The target was large ribosomal subunit protein uL23 from Trichodesmium erythraeum.

Target sequence: MKLDSRDLVDIIKNPVVTEKATRLMELNQYTFDVDPRATKPMIKQVIEQIFEVKVIGINTLNLPRKKRRVGKYIGFKPRYKRAIVTLEDGEPIRKVLFPDL

Starting nanobody, numbered sequentially along the chain: QLQLVESGGGLVQAGGSMRLSCAASGSGINLFSGWHRQAPGKQRELVAAIYGGSLLYDDSVKGRFTISRDNTKNTVYLQMNSLKVEDTAVYYCARLVYSNERFETYWGQGTQVTVSS

All structures and binding outcomes described here were predicted by computation, and none was measured in an experiment.

The first design carried the binder mutations D58E/F103Y. D58 in CDR2 had formed a salt bridge with target K2. F103 in CDR3 had nestled among target I12, K13, N14, P15, F32, F51 and L97, its backbone hydrogen-bonded to that of K13. Predicted affinity was far lower than for the starting nanobody, which remained the working design. The variant could not be placed reliably on the target. The largely nonpolar pocket may have had no room for a tyrosine hydroxyl, although the longer acid at position 58 could also have contributed.

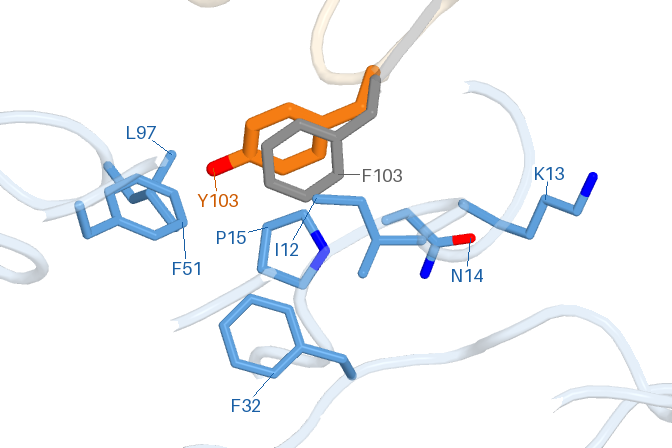
F103Y laid onto the earlier pose, with the old side chain in gray, the new one in orange and target residues, including I12, F32 and F51, in blue. In every panel, a dashed line is a polar contact in that particular model; the text goes by what most predictions agree on, which may be fewer bonds.

L96F/F103V enlarged a CDR3 leucine that had rested on target I50 and shrank the phenylalanine in the pocket. The pair was predicted to destabilize the complex. No dependable binding geometry emerged, but valine would probably leave much of the pocket empty, and a ring at position 96 seemed not to compensate.

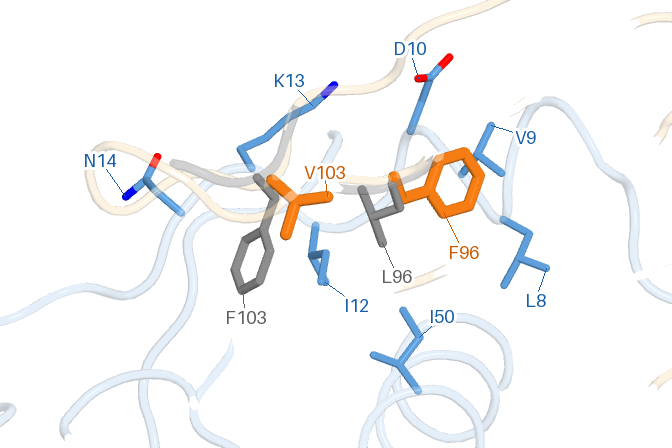
L96F/F103V laid onto the earlier pose, near target V9, I12, K13 and I50.

In Y51F/E101K, a CDR2 tyrosine that had lain against target L8 and Q49 lost its hydroxyl, while a CDR3 glutamate that had grazed target N14 and P15 gave way to a positive charge. The result was a predicted loss. The binder's placement was uncertain, so the contacts could not show which mutation was responsible.

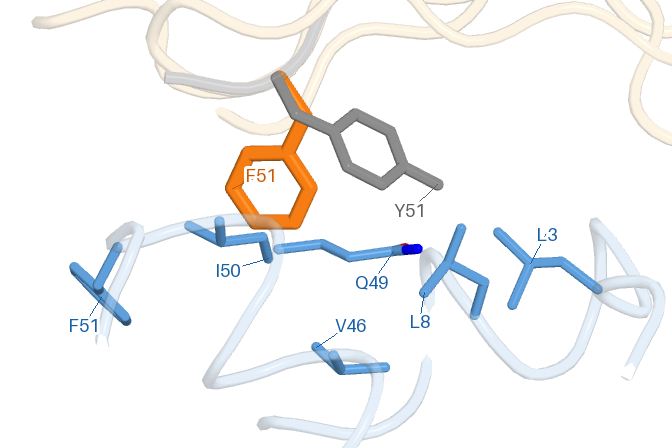
Y51F laid onto the earlier pose, beside target L8, Q49 and I50.

Y51V/Y98V/E101Y changed the same two positions along with Y98 in CDR3, whose ring had leaned on target P15 and L97. Predicted affinity was lower, and the model gave no trustworthy arrangement of the chains. Replacing both tyrosines with short valines may have removed too much packing surface.

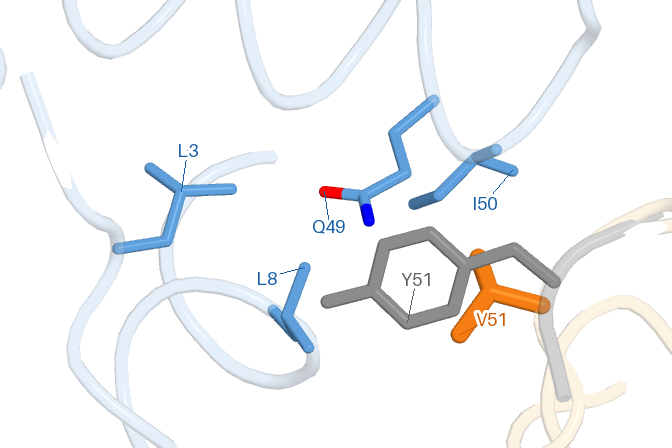
Y51V with target L3, L8, Q49 and I50.

The next design, Y51V/Y98V, kept binder E101 and replaced only the rings that had met target L8 and Q49 on one side and P15 and L97 on the other. This too was predicted to destabilize the complex, again without a reliable pose. The valines together were therefore enough for a loss, whether or not E101Y accompanied them.

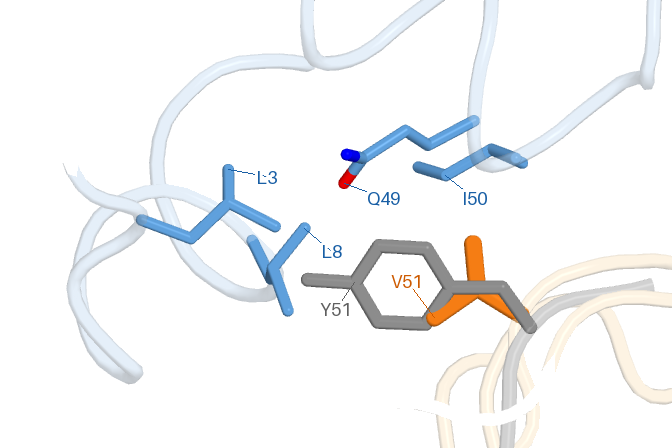
Y51V shown among target L3, L8, Q49 and I50.

F32V/Y51F/F103Y altered an aromatic residue in each CDR. Binder F32 had touched target V9, Y51 had met target L8 and Q49, and F103 had filled the pocket around target I12. A predicted loss followed, leaving the starting nanobody as the working design. There were no dependable new contacts to inspect. The hydroxyl at position 103 was again a plausible cause, though its effect was not isolated.

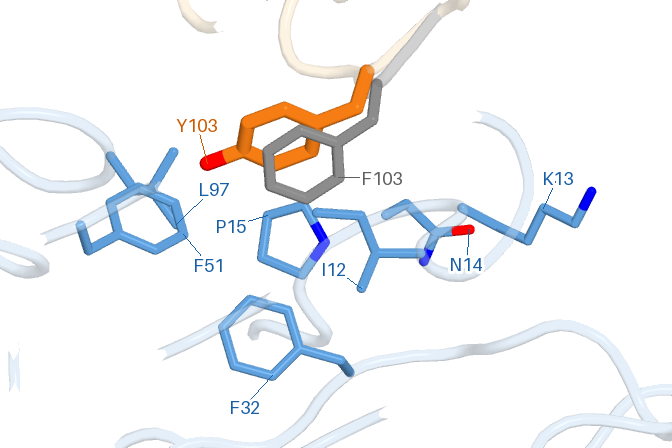
F103Y laid onto the earlier pose, among target I12, P15, F32, F51 and L97.

G53S/E101Y changed two lightly engaged residues: G53 in CDR2 had only brushed target E52, as E101 had brushed target N14 and P15. The modelled interface improved, and this became the working design. S53 hydrogen-bonded to target E52 through both its backbone and its side chain, while Y101 lay across target P15, V17 and F98. A small hydrogen-bond donor suits a carboxylate, and an aromatic ring suits a nonpolar patch better than an acid does, so either mutation or both could have supplied the gain.

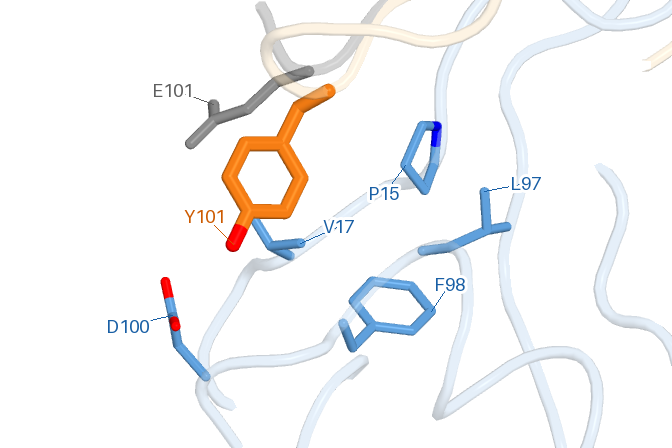
E101Y beside target P15, V17 and F98.

On this background, Y51N/Y101R replaced the tyrosine that now packed against and hydrogen-bonded to target Q49, and the one covering target P15, V17 and F98. Predicted affinity fell. N51 bonded to the backbone of target Q49, and R101 retained only target V17. Elsewhere, binder Y98 lost a hydrogen bond to the backbone of target L97. The missing aromatic packing probably outweighed the contacts that binder S54 and L96 gained with target E52 and I50.

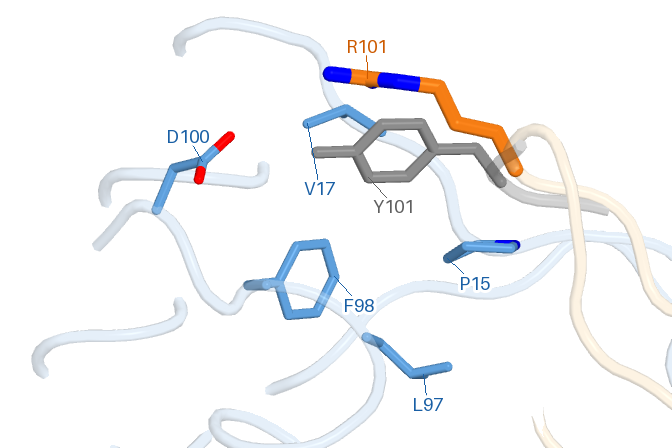
Y101R beside target P15, V17 and F98.

F32M/Y51V came next. In the working design, binder F32 had no persistent partner, while Y51 engaged target Q49. The pair was predicted to stabilize the complex and was carried forward. M32 reached target L8, and V51 sat against target Q49 and I50. A flexible methionine and a compact valine may have fitted this surface well together. Y51V had also appeared in earlier losses, a reminder that a combined result does not settle the value of each mutation.

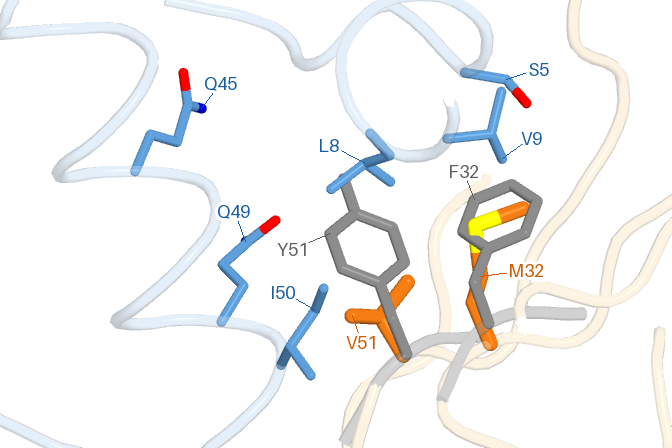
F32M/Y51V with target L8, V9, Q49 and I50.

M32F/L96W/Y98T replaced the methionine on target L8, a leucine that only skimmed target L8, V9 and I50, and the tyrosine that lay on target P15 and L97 and bonded to the L97 backbone. The modelled interface deteriorated. Both new rings found partners, with binder F32 on target S5, L8 and V9 and W96 on target V9, I12 and I50. However, T98 kept only the packing on target L97, and Y101 left target P15. F103 lost target F51 and exchanged its backbone bond to target K13 for one to N14. The added bulk apparently did not make up for a less well seated CDR3.

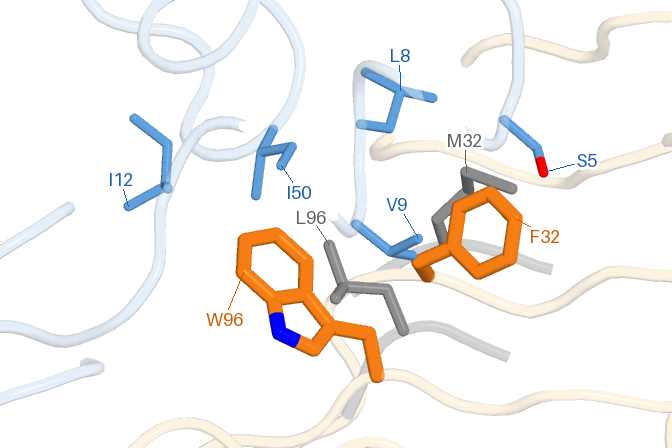
M32F/L96W with target S5, L8, V9, I12 and I50.

V51Y/T105K changed the valine against target Q49 and I50 and a CDR3 threonine that had touched target V9 and hydrogen-bonded to its backbone. Predicted affinity was lower than for the working design. K105 formed salt bridges with target D7 and D10, and Y51 added packing on target L8. Against that, the threonine's hydrogen bond disappeared, binder M32 left target L8, and framework L46 left target S5. Those losses may have offset the charge pairing, but the contacts gave no clear explanation.

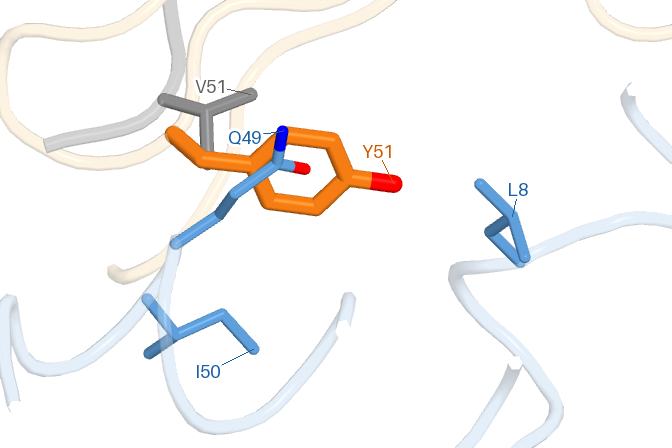
V51Y against target L8, Q49 and I50.

Y57W/D58F put large aromatic groups at two CDR2 positions that had no lasting contact with the target in the working design. The predicted loss was large, and no credible pose was found. Contacts did not explain it. The mutations may have altered the loop's shape or removed a useful charge near target K2, the partner of D58 in the starting complex.

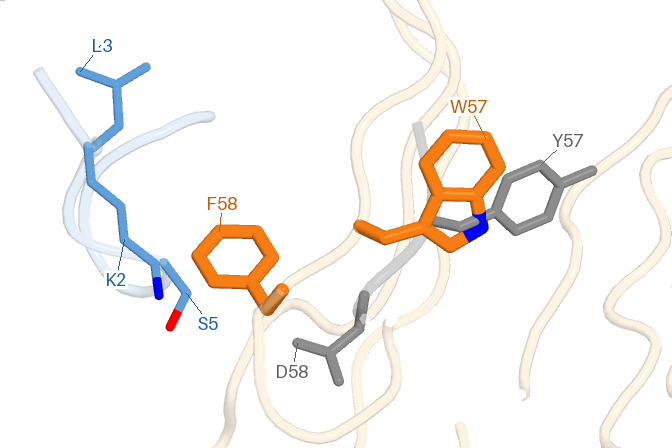
Y57W/D58F near target K2, L3 and S5.

S54T/Y98E paired a small change at a CDR2 serine on the fringe of target E52 with an acid in place of the tyrosine on target P15 and L97. It was predicted to destabilize the complex severely. The binding geometry was unresolved, but a carboxylate would be a poor substitute for a ring against proline and leucine, making Y98E the likelier cause.

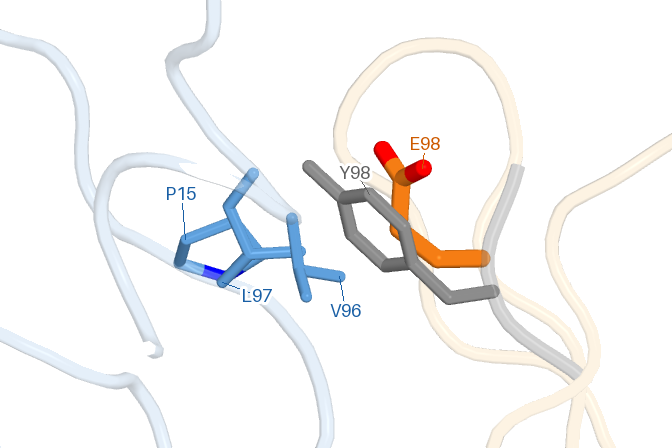
Y98E with target P15, V96 and L97.

M32L/Y98V placed branched nonpolar side chains where M32 had met target L8 and Y98 had met target P15 and L97. The modelled interface deteriorated sharply. L32 still touched target L8, whereas V98 held on to target L97 but lost P15 and the hydrogen bond. Binder F103 also lost its backbone pairing with target K13. This suggested that nonpolar character alone was insufficient at position 98, and that the tyrosine's reach and hydroxyl helped position CDR3.

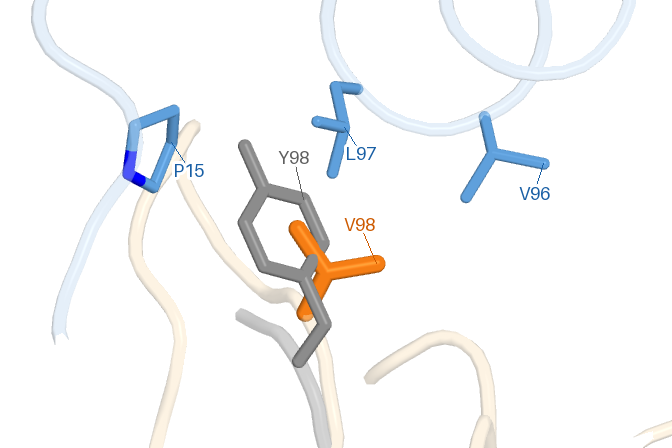
Y98V with target P15, V96 and L97.

In S53R/Y98I/R102Y, the outgoing residues were the serine bonded to target E52, the tyrosine on target P15 and L97, and a CDR3 arginine in glancing contact with target K13 and N14. Predicted affinity was much lower, and the binder had no well-defined position. Arginine could in principle pair with target E52, but it may have been too large for position 53, and isoleucine could not have supplied the tyrosine's side-chain hydrogen bond.

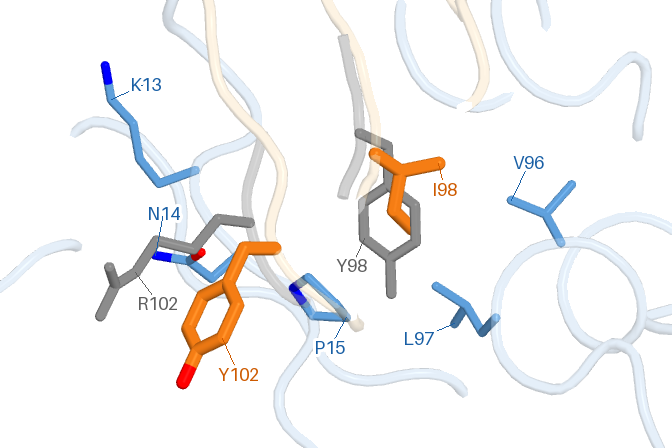
Y98I/R102Y with target K13, N14, P15 and L97.

V51Y/L56T/T105K revisited the valine on target Q49 and I50 and the threonine on target V9, adding a mutation at a CDR2 leucine that had scarcely reached target L3 and Q49. The combination gave a predicted gain and became the working design. Y51 hydrogen-bonded to target D7 and packed against V9 and Q49, while K105 formed salt bridges with target D7 and D10. Binder M32, L46 and Y101 lost contact with target L8, S5 and P15, respectively.

Only L56T separated this design from the unfavorable V51Y/T105K, so it made the difference in this setting. T56 itself merely brushed target Q49, which did not explain the gain. Its effect may have been indirect, perhaps letting Y51 turn toward target D7.

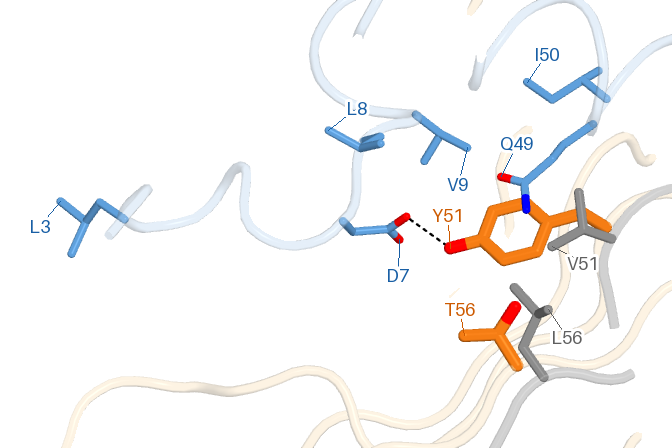
V51Y/L56T with target L3, D7, V9 and Q49.

F103Y/K105H added a hydroxyl to the ring in the pocket around target I12 and replaced the lysine paired with target D7 and D10. A large predicted loss resulted, with no reliable model of the complex. Histidine is shorter than lysine and mostly uncharged at neutral pH, so it probably could not sustain the salt bridges. Tyrosine at position 103 once again accompanied a loss.

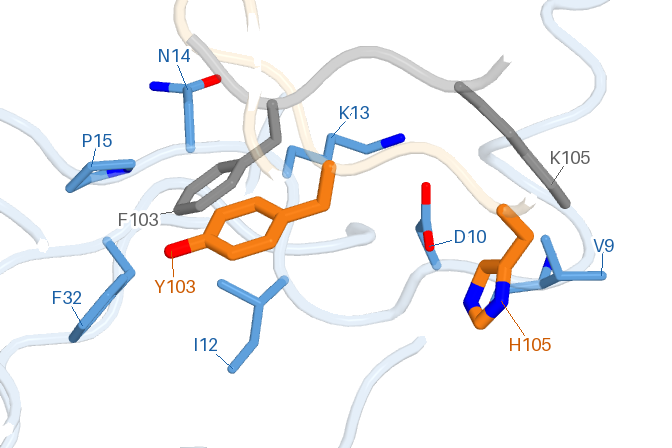
F103Y/K105H with target D10, I12, K13, P15 and F32.

Y51V/Y98V was then applied to the working design, in which Y51 engaged target D7, V9 and Q49 and Y98 engaged target P15 and L97. The modelled interface deteriorated greatly, and the binder shifted on the target. V51 settled on target L8, Q49 and I50, and V98 touched only target L97. Binder F103 lost its backbone bond with target K13, and K105 its salt bridge with target D7. The tyrosines may have helped hold the orientation on which those other contacts depended.

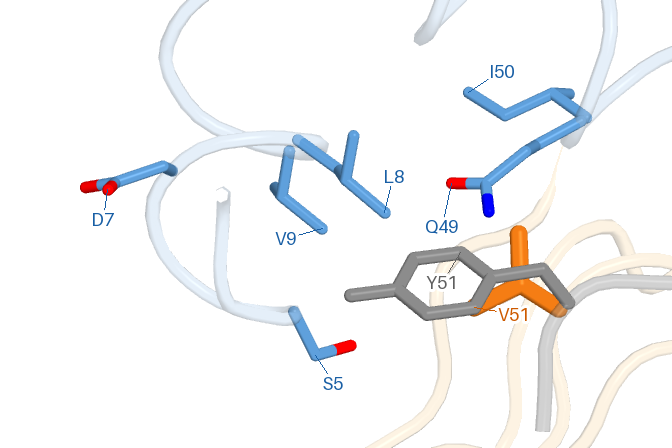
Y51V with target D7, L8, V9, Q49 and I50.

L31N/K105R put a polar amide in place of a CDR1 leucine resting on target I50 and F51, and swapped the lysine at target D7 and D10 for another positive residue. Predicted affinity dropped steeply, and the pose was too uncertain to interpret. Since arginine preserved the charge, asparagine on a hydrophobic patch seemed the more probable cause, although arginine's different shape could also have mattered.

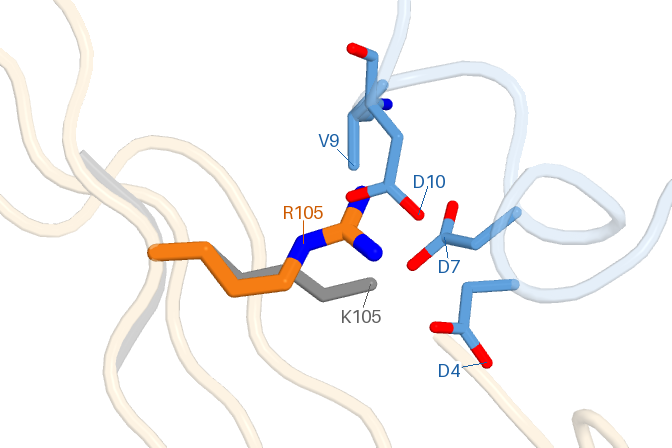
K105R laid onto the earlier pose, near target D4, D7, V9 and D10.

The best design overall carried F32M/G53S/L56T/E101Y/T105K, with position 51 back at its original tyrosine. Its predicted affinity was far higher than that of the starting nanobody, and its interface was modelled with moderate confidence.

Final sequence: QLQLVESGGGLVQAGGSMRLSCAASGSGINLMSGWHRQAPGKQRELVAAIYGSSLTYDDSVKGRFTISRDNTKNTVYLQMNSLKVEDTAVYYCARLVYSNYRFEKYWGQGTQVTVSS

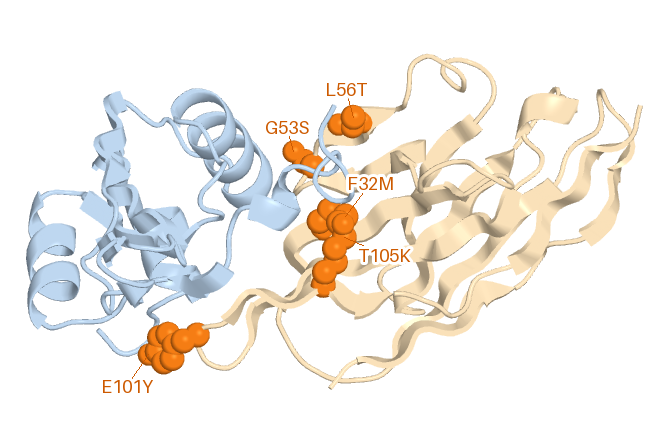
The whole final complex, with the target in pale blue, the binder in pale orange and the side chains that differ from the start as orange spheres.

Against this target, the predictions favored a binder built around an aromatic CDR3. F103 filled the pocket lined by target I12, P15, F32, F51 and L97 and paired with the backbone of K13. Y98 covered target P15 and L97 and bonded to the L97 backbone, while Y101 extended the packing to target V17 and F98. Every design that replaced F103 or Y98 was a predicted loss, although each also carried other mutations.

Around that core, the predictions favored nonpolar side chains on nonpolar surfaces: binder I29 on target V96, L31 on target I50 and F51, and M32 and L96 on target V9. The target's acids were best met by a small donor, S53, at E52 and by a positive charge, K105, at D7 and D10. Position 51 depended on its surroundings, with valine favored alongside M32, and tyrosine with K105 preferred only once T56 was present.

The combinations that the predictions disfavored included those that shrank F103 or gave it a hydroxyl, removed the ring at position 98, put a positive charge at 101, made position 31 polar, or added aromatic bulk at 57 and 58 or at 96. New contacts elsewhere did not raise predicted affinity when CDR3 lost its hold on target K13 and the L97 backbone.